A binder for the sugar-specific transcriptional regulator TrmB from Nitrososphaeria faces a problem of mixed chemistry. The site combines exposed aliphatic and aromatic side chains with amides and charges of both signs, so covering its nonpolar surface risks burying polar groups without partners. Structures and outcomes here are computed, not measured, and every statement about binding is a prediction from a modelled interface.

The target sequence, possibly a single domain of the protein, is: MDENTELTLIKNRPLERIFRNNIARVIDFLIINQQFNFTTAEISKSSEIPLRTVQRIIPQLVQNKIVIENKYKGKMKNYELNRNSKLVEILRLYSIETVNVFIEEALDEKRTRALISNSKLARIHPSTTVN

The starting design, a 72-residue minibinder, is: MEEFLEKVREDVKRIVREAPGEPPSEINTKAYYKYLEEIAENTGLSREEIRELIERVMDVIWDAIKEERAKQ

This is the structural model for those sequences.
């Protein structure tokens, strides 16, 4: 497992970053893949959550209208994000906003490093202020 | 923006052709995070432009996957 790649992907799970539970991880996965449909087994594999846990989570998300349950030939069921839900719209906006927070943190980090470097240079070669 | 989205489309089409056994959702997830990082590295965009670009990237990735898998 490539540690740097996996750490980057983990940092991009914005709901799990805060709530730190499997429900948040499932929602993060569905938001990224909002145009796809999944069985609980597929969600389990992709989210790295035990199948029995996904099987408990998904009905709760359906009941709260976060997820839509569809019948897919015979008795097989698959699930997709309910893109018509206002709650889902809010969760999507939260996920997008974390990108803005990440950008601001990266810019602030670069600015802080530049200030530290300039402070070290100024201390070595101070100049007289003319004000 | 349109040049970046066309790059995304062409990249994803190539990835789909080169990985015929990979589940579409895994291709989508890896592509989304890759281009999200590229968007985040572009510091000249407003918050609204970033939101629009993220949503358009999601659509472009999905369209490219759908189109290439239909040929298979």
């Amino acid at each position: 497992m490539d540690e740097n790649t996996e750490l980057t992907l983990i940092k991009n799970r914005p709901l799990e970053r805060i709530f730190r539970n499997n429900i948040a991880r499932v929602i993060d996965f569905l938001i990224i893949n909002q145009q796809f449909n999944f069985t609980t087994a597929e969600i389990s594999k992709s989210s790295e959550i035990p199948l029995r846990t996904v099987q408990r989570i998904i009905p709760q998300l359906v009941q709260n209208k976060i997820v839509i349950e569809n019948k897919y030939k015979g008795k097989m069921k698959n699930y997709e994000l309910n893109r018509n839900s206002k709650l889902v719209e809010i969760l999507r906006l939260y996920s997008i906003e974390t990108v803005n927070v990440f950008i601001e943190e990266a810019l602030d980090e670069k600015r802080t490093r530049a200030l530290i470097s300039n402070s070290k240079l100024a201390r070595i070669h101070p100049s007289t202020t003319v004000n | 923006m349109e040049e970046f989205l066309e790059k995304v489309r062409e990249d994803v089409k190539r990835i789909v052709r080169e990985a015929p056994g990979e589940p579409p959702s895994e291709i989508n997830t890896k592509a989304y995070y890759k281009y999200l990082e590229e968007i985040a590295e572009n510091t000249g965009l407003s918050r609204e432009e970033i939101r629009e670009l993220i949503e358009r990237v999601m659509d472009v990735i999905w369209d490219a996957i759908k189109e290439e898998r239909a040929k298979q």

The binder meets the target through its second helix (including residues 24 to 40) and third helix (including 47 to 65). Each variant is compared with the parent sequence, the best design so far, and replacements always refer to the binder.

The first variant combines P24K, A40S, E55D and W62K. P24 rests on target F36, A40 on target F102 and I103, and W62 on target Q35 and F36, while E55 pairs with target R92 and touches I96. The set is predicted to stabilize the complex and becomes the parent sequence. K24 and K62 keep the packing and hydrogen-bond to the target backbone at N37 and Q35, respectively. S40 bonds to target N100, and D55 retains the salt bridge. Lysine may suit this loop because its methylenes cover aromatic rings while its amine reaches carbonyls, although no replacement is isolated.

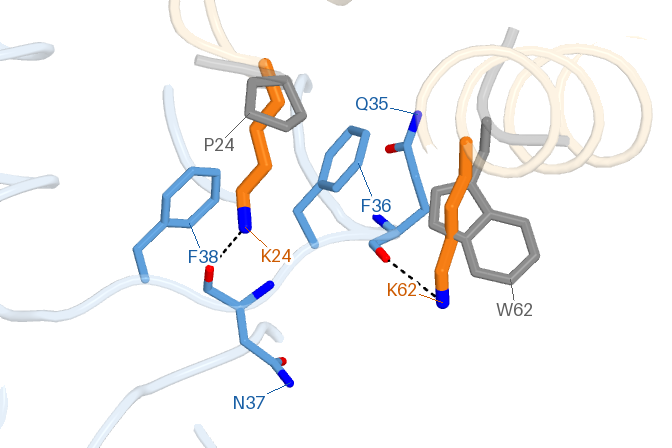
W62K and P24K beside target Q35, F36, N37 and F38, with old side chains gray, new ones orange and target residues blue. Throughout, dashed lines are the polar contacts of just the one model drawn; only those that persist from model to model count as bonds in the text.

Y33H, I50S and M58V follow. Y33 bonds to the backbone of target K11 and N12 and packs against I32, I50 grazes target I96 and N100, and M58 lies on target Q34 and Q35. Predicted binding is far weaker, and no reliable pose emerges. All three side chains shrink, which may cost packing in both helices.

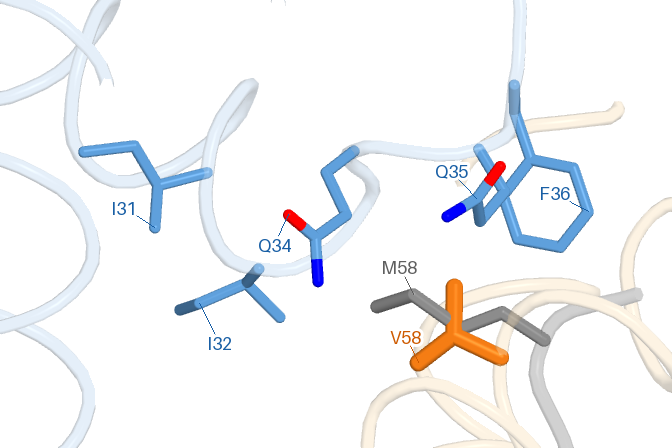
M58V near target I32, Q34, Q35 and F36.

T29I and R51A alter a threonine that skims target N12, I32 and N33, and an arginine that pairs with target E89 but lies against the like-charged R92. Predicted binding is essentially unchanged, so the parent sequence stays. I29 packs on target I32, and the backbone of A51 bonds to R92. Relief of repulsion may be offset by lost polar contacts, including that between S40 and target N100.

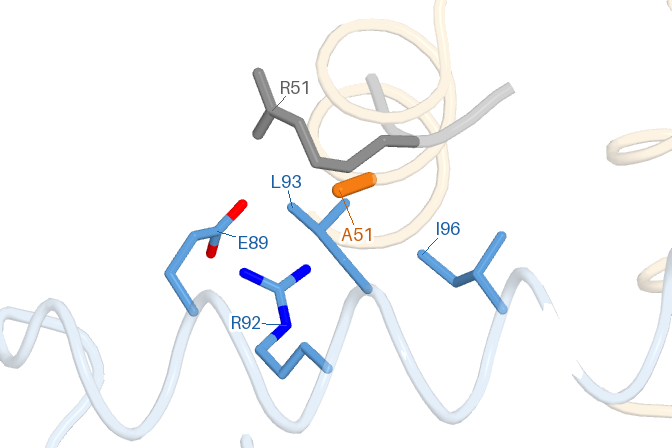
R51A among target E89, R92, L93 and I96.

I50L and I65N involve marginal contacts, I50 with target I96 and N100 and I65 with target F36. The pair is predicted to weaken binding. L50 now packs on target I96, but binder R47 loses its hold on target N100 and E104, perhaps the greater cost.

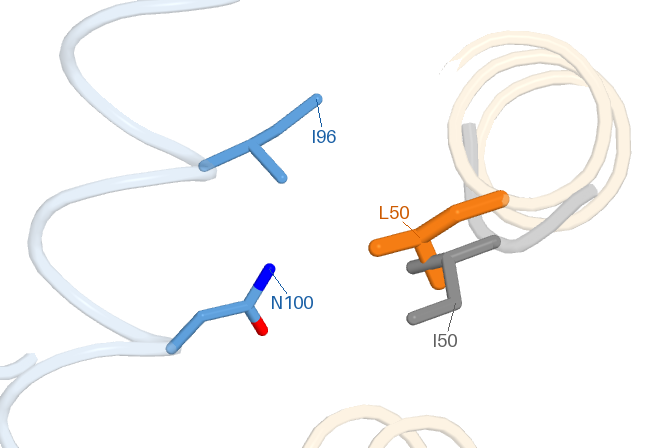
I50L beside target I96 and N100.

Y33W and I65P replace the tyrosine bonded to the target backbone at K11 and N12 and the isoleucine near target F36. They are predicted to destabilize the complex severely, leaving its geometry uncertain. Tryptophan may fit poorly here, and proline, lacking an amide hydrogen, could disrupt the third helix.

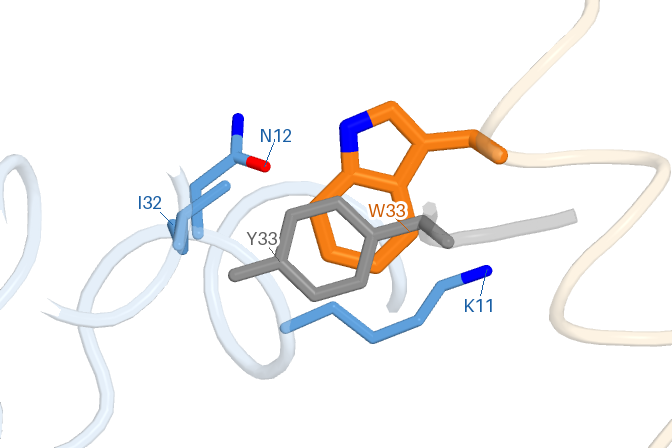
Y33W, laid onto the parent's pose, with target K11, N12 and I32.

The next variant carries Y32P, Y33V, E37D and R47E. Both tyrosines touch target I32, E37 pairs with target K11, and R47 pairs with target E97 and E104. Predicted binding is much weaker, with no dependable placement. A proline within the second helix and a carboxylate facing target glutamates are both plausible causes.

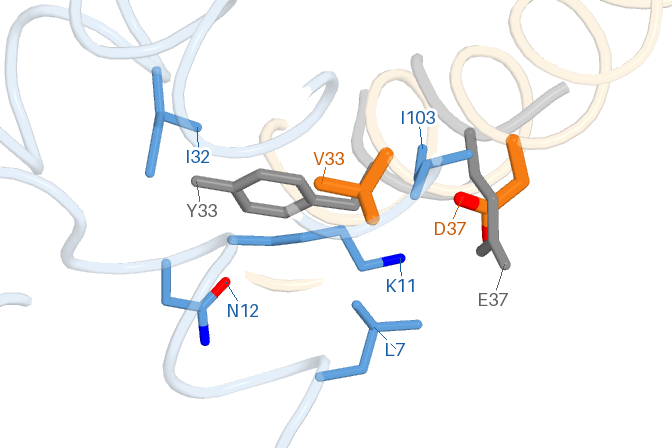
Y33V and E37D, laid onto the parent's pose, near target K11, N12, I32 and I103.

R47N and D55R act on salt bridges, those of R47 to target E97 and E104 and of D55 to target R92. This combination is predicted to destabilize the complex. Neither new residue keeps a persistent contact, probably because asparagine is short and neutral while R55 meets a like charge.

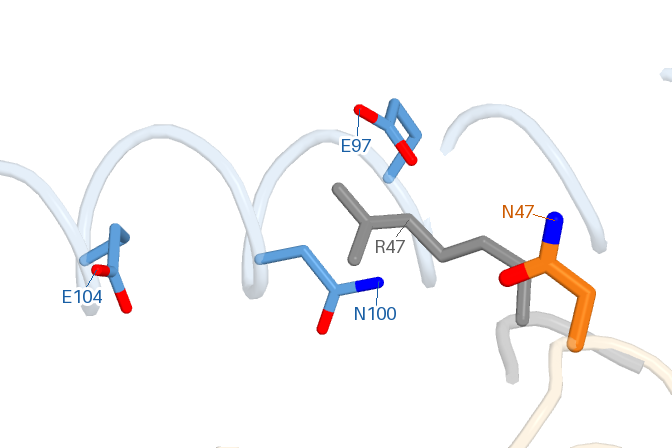
R47N with target E97, N100 and E104.

S25T and N28S modify neighbouring polar residues. S25 sits against target F29 and F38 and bonds to S46, while N28 bonds to target N33, Q35 and the I32 backbone. The variant is predicted to weaken binding greatly and cannot be placed with confidence. Serine may be unable to span the amide's partners, or threonine's methyl may crowd the target's rings.

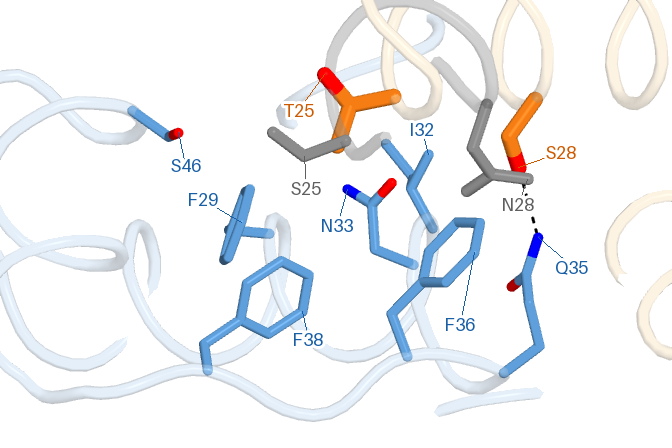
N28S and S25T among target F29, I32, N33, Q35, F38 and S46.

In I15V, T29I and D59E, the original residues contribute little: I15, in the first helix, and D59 make no lasting contact, and T29 only brushes target N12, I32 and N33. Predicted binding stays about level, and the parent sequence is retained. I29 packs on target I32 and the longer E59 reaches target R83, but the contacts do not explain why no gain follows.

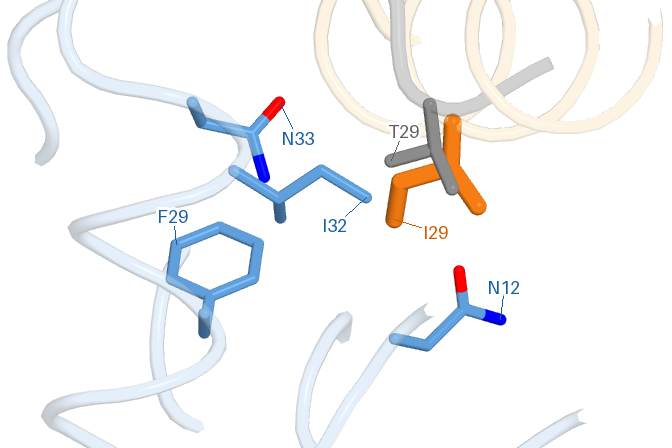
T29I near target N12, F29, I32 and N33.

N28I and S40Y exchange the amide bonded to target I32, N33 and Q35 and the hydroxyl bonded to target N100. A large destabilization is predicted, without a credible pose. Isoleucine's side chain cannot form hydrogen bonds, and tyrosine may be too bulky beside target I103.

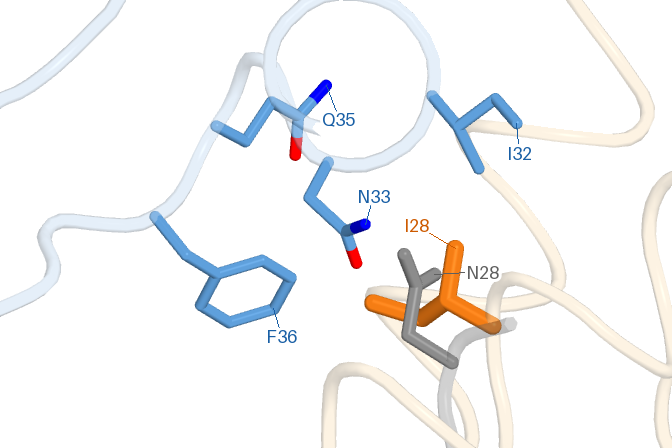
N28I facing target I32, N33, Q35 and F36.

N28Y, Y33F and L36R alter the same amide, the tyrosine at target K11 and N12, and a leucine resting on target V99. Predicted binding is again far weaker and the arrangement unresolved. The amide's bonds are presumably lost and a charge approaches nonpolar surface. Every replacement of N28 shares this outcome, suggesting an anchoring role, though none occurs alone.

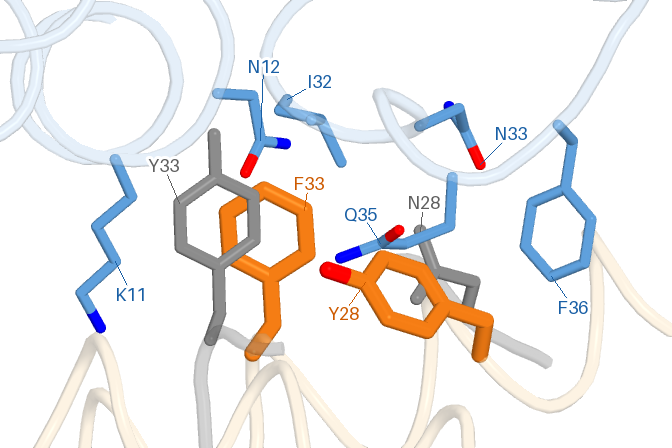
Y33F and N28Y with target K11, N12, I32, N33 and Q35.

R51A is now paired with D59E. R51 lies between target E89 and R92, and D59 has no regular partner. Together they are predicted to strengthen binding, and both are carried forward. A51 sits lightly against target R92, L93 and I96, while E59 forms a salt bridge with target R83. Less positive and better-placed negative charge plausibly suits these arginines, although each replacement appeared earlier in a variant with no net gain.

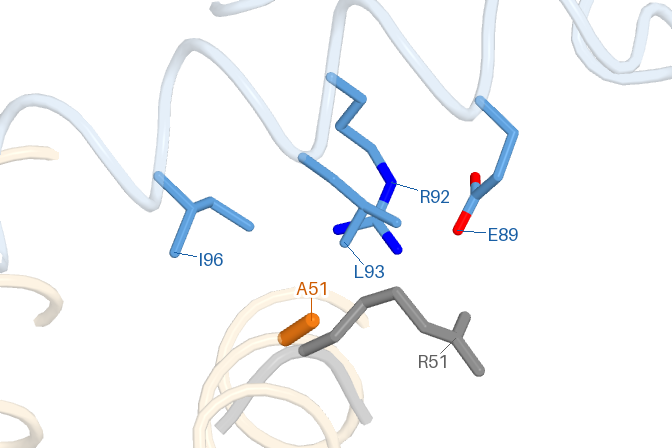
R51A beside target E89, R92, L93 and I96.

Y33D and R47Y replace the ring contacting target K11, N12, I32 and V99 and the arginine bridging target E97 and E104. Predicted binding is comparable, and the parent sequence stands. D33 still engages target K11 and N12, and Y47 hydrogen-bonds to target E97. Neither original residue therefore seems indispensable when polar partners are supplied, which cautions against blaming earlier losses on position 33 alone.

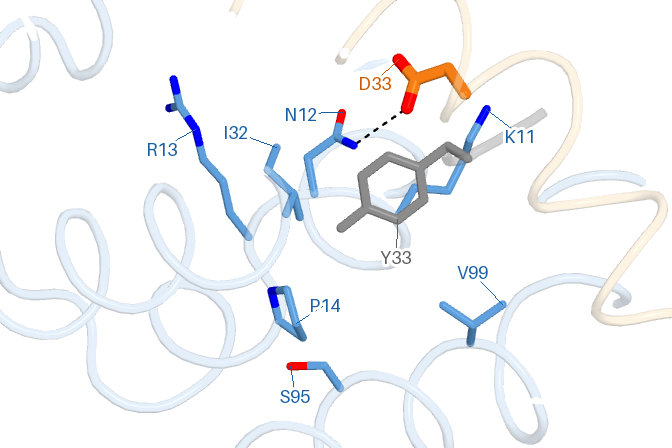
Y33D near target K11, N12, I32 and V99.

I15V and T29I return with E37K. I15 has no stable contact, T29 skims target N12, I32 and N33, and E37 pairs with target K11. The variant is predicted to stabilize the complex and becomes the parent sequence. K37 gives up the salt bridge and packs on target I103, whereas V15 and I29 add little contact. This points tentatively to the lysine, but the other two were previously tested with a different partner and parent.

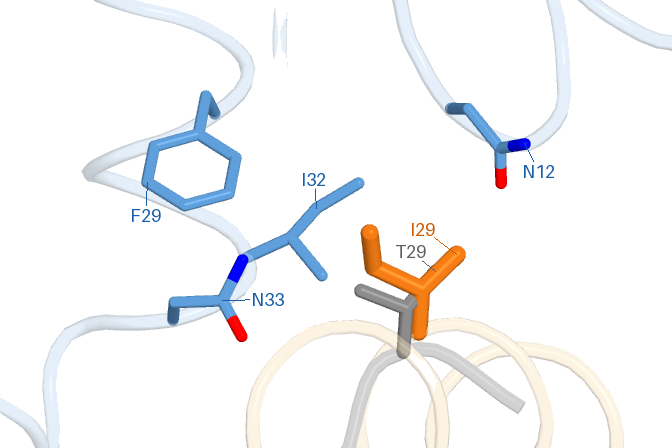
T29I beside target N12, F29, I32 and N33.

E26Q, K37M and I61F change a glutamate without steady contact, the lysine on target I103 and an isoleucine grazing target Q35. Predicted binding is much weaker. M37 still packs on I103 and the other two gain nothing, while binder L36, S40 and R47 lose contacts with target I96, I103 and E104, respectively. The interface may shift, but these changes hardly explain so large a loss.

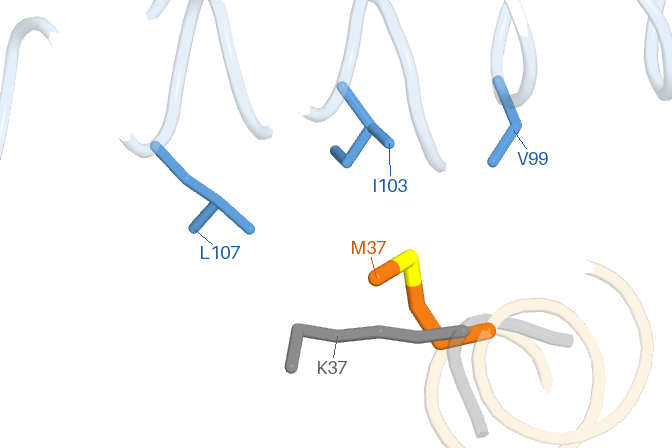
K37M with target V99, I103 and L107.

M58V and K62D shorten residues along the target loop, where M58 covers I32, Q34 and Q35, and K62 covers Q35 and F36. They are predicted to weaken binding. V58 no longer reaches target I32, D62 keeps its packing, and binder K24 disengages from target N37 and F38. Long, flexible side chains probably fit this loop better.

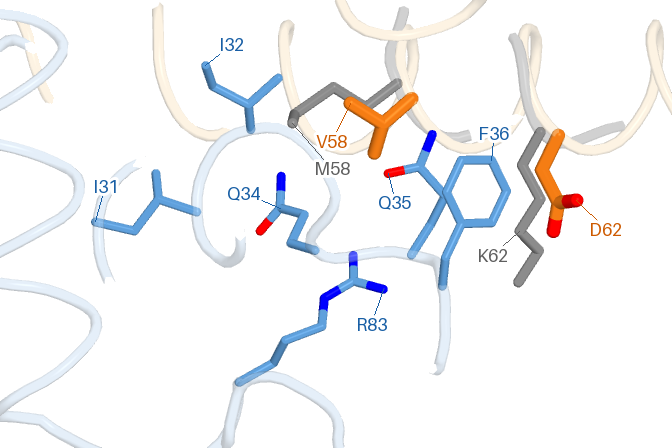
M58V and K62D along target I32, Q34, Q35 and F36.

E26K, Y32H and E59D affect the unengaged E26, the tyrosine on target I32 and the glutamate paired with target R83. The complex is predicted to be strongly destabilized. K26 finds no partner and H32 still touches I32, but D59 loses the salt bridge, probably for lack of reach. Packing on target I96, V99 and I103 also recedes, so the cause may be shared.

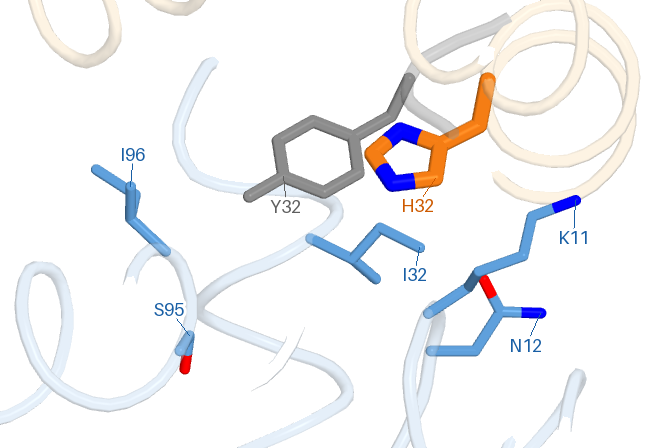
Y32H near target K11, N12, I32 and I96.

The best design overall carries I15V, P24K, T29I, E37K, A40S, R51A, E55D, D59E and W62K. Its modelled interface is confident, and its predicted binding is far stronger than that of the starting design.

Its sequence is: MEEFLEKVREDVKRVVREAPGEPKSEINIKAYYKYLKEISENTGLSREEIAELIDRVMEVIKDAIKEERAKQ

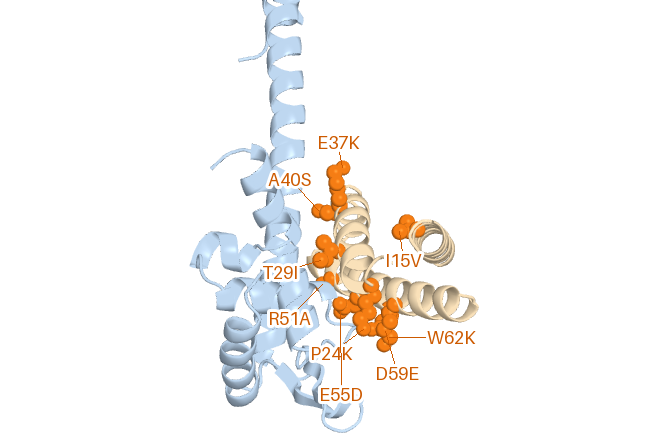
The final complex, with the target pale blue, the binder pale orange and side chains that differ from the start as orange spheres.

The predictions favor a binder that grips the target segment from I32 to F38, with asparagine at binder position 28, serine at 25, methionine at 58 and lysines at 24 and 62. Binder Y32 covers target I32, while L36, K37 and I54 supply aliphatic surface for target I96, V99 and I103, and a small hydroxyl at 40 meets target N100. Target R92 and R83 suit carboxylates at binder positions 55 and 59, the latter with glutamate's reach, alongside a small neutral residue at 51. Positions 33 and 47 appear to need polar partners for target K11 and N12 and for E97, with either tyrosine and arginine or aspartate and tyrosine serving. Because replacements were always combined, these preferences remain inferences, but the predictions argue against replacing N28, placing proline within the binding helices, shortening the side chains that cover the loop, and setting like charges against target R92, E97 or E104.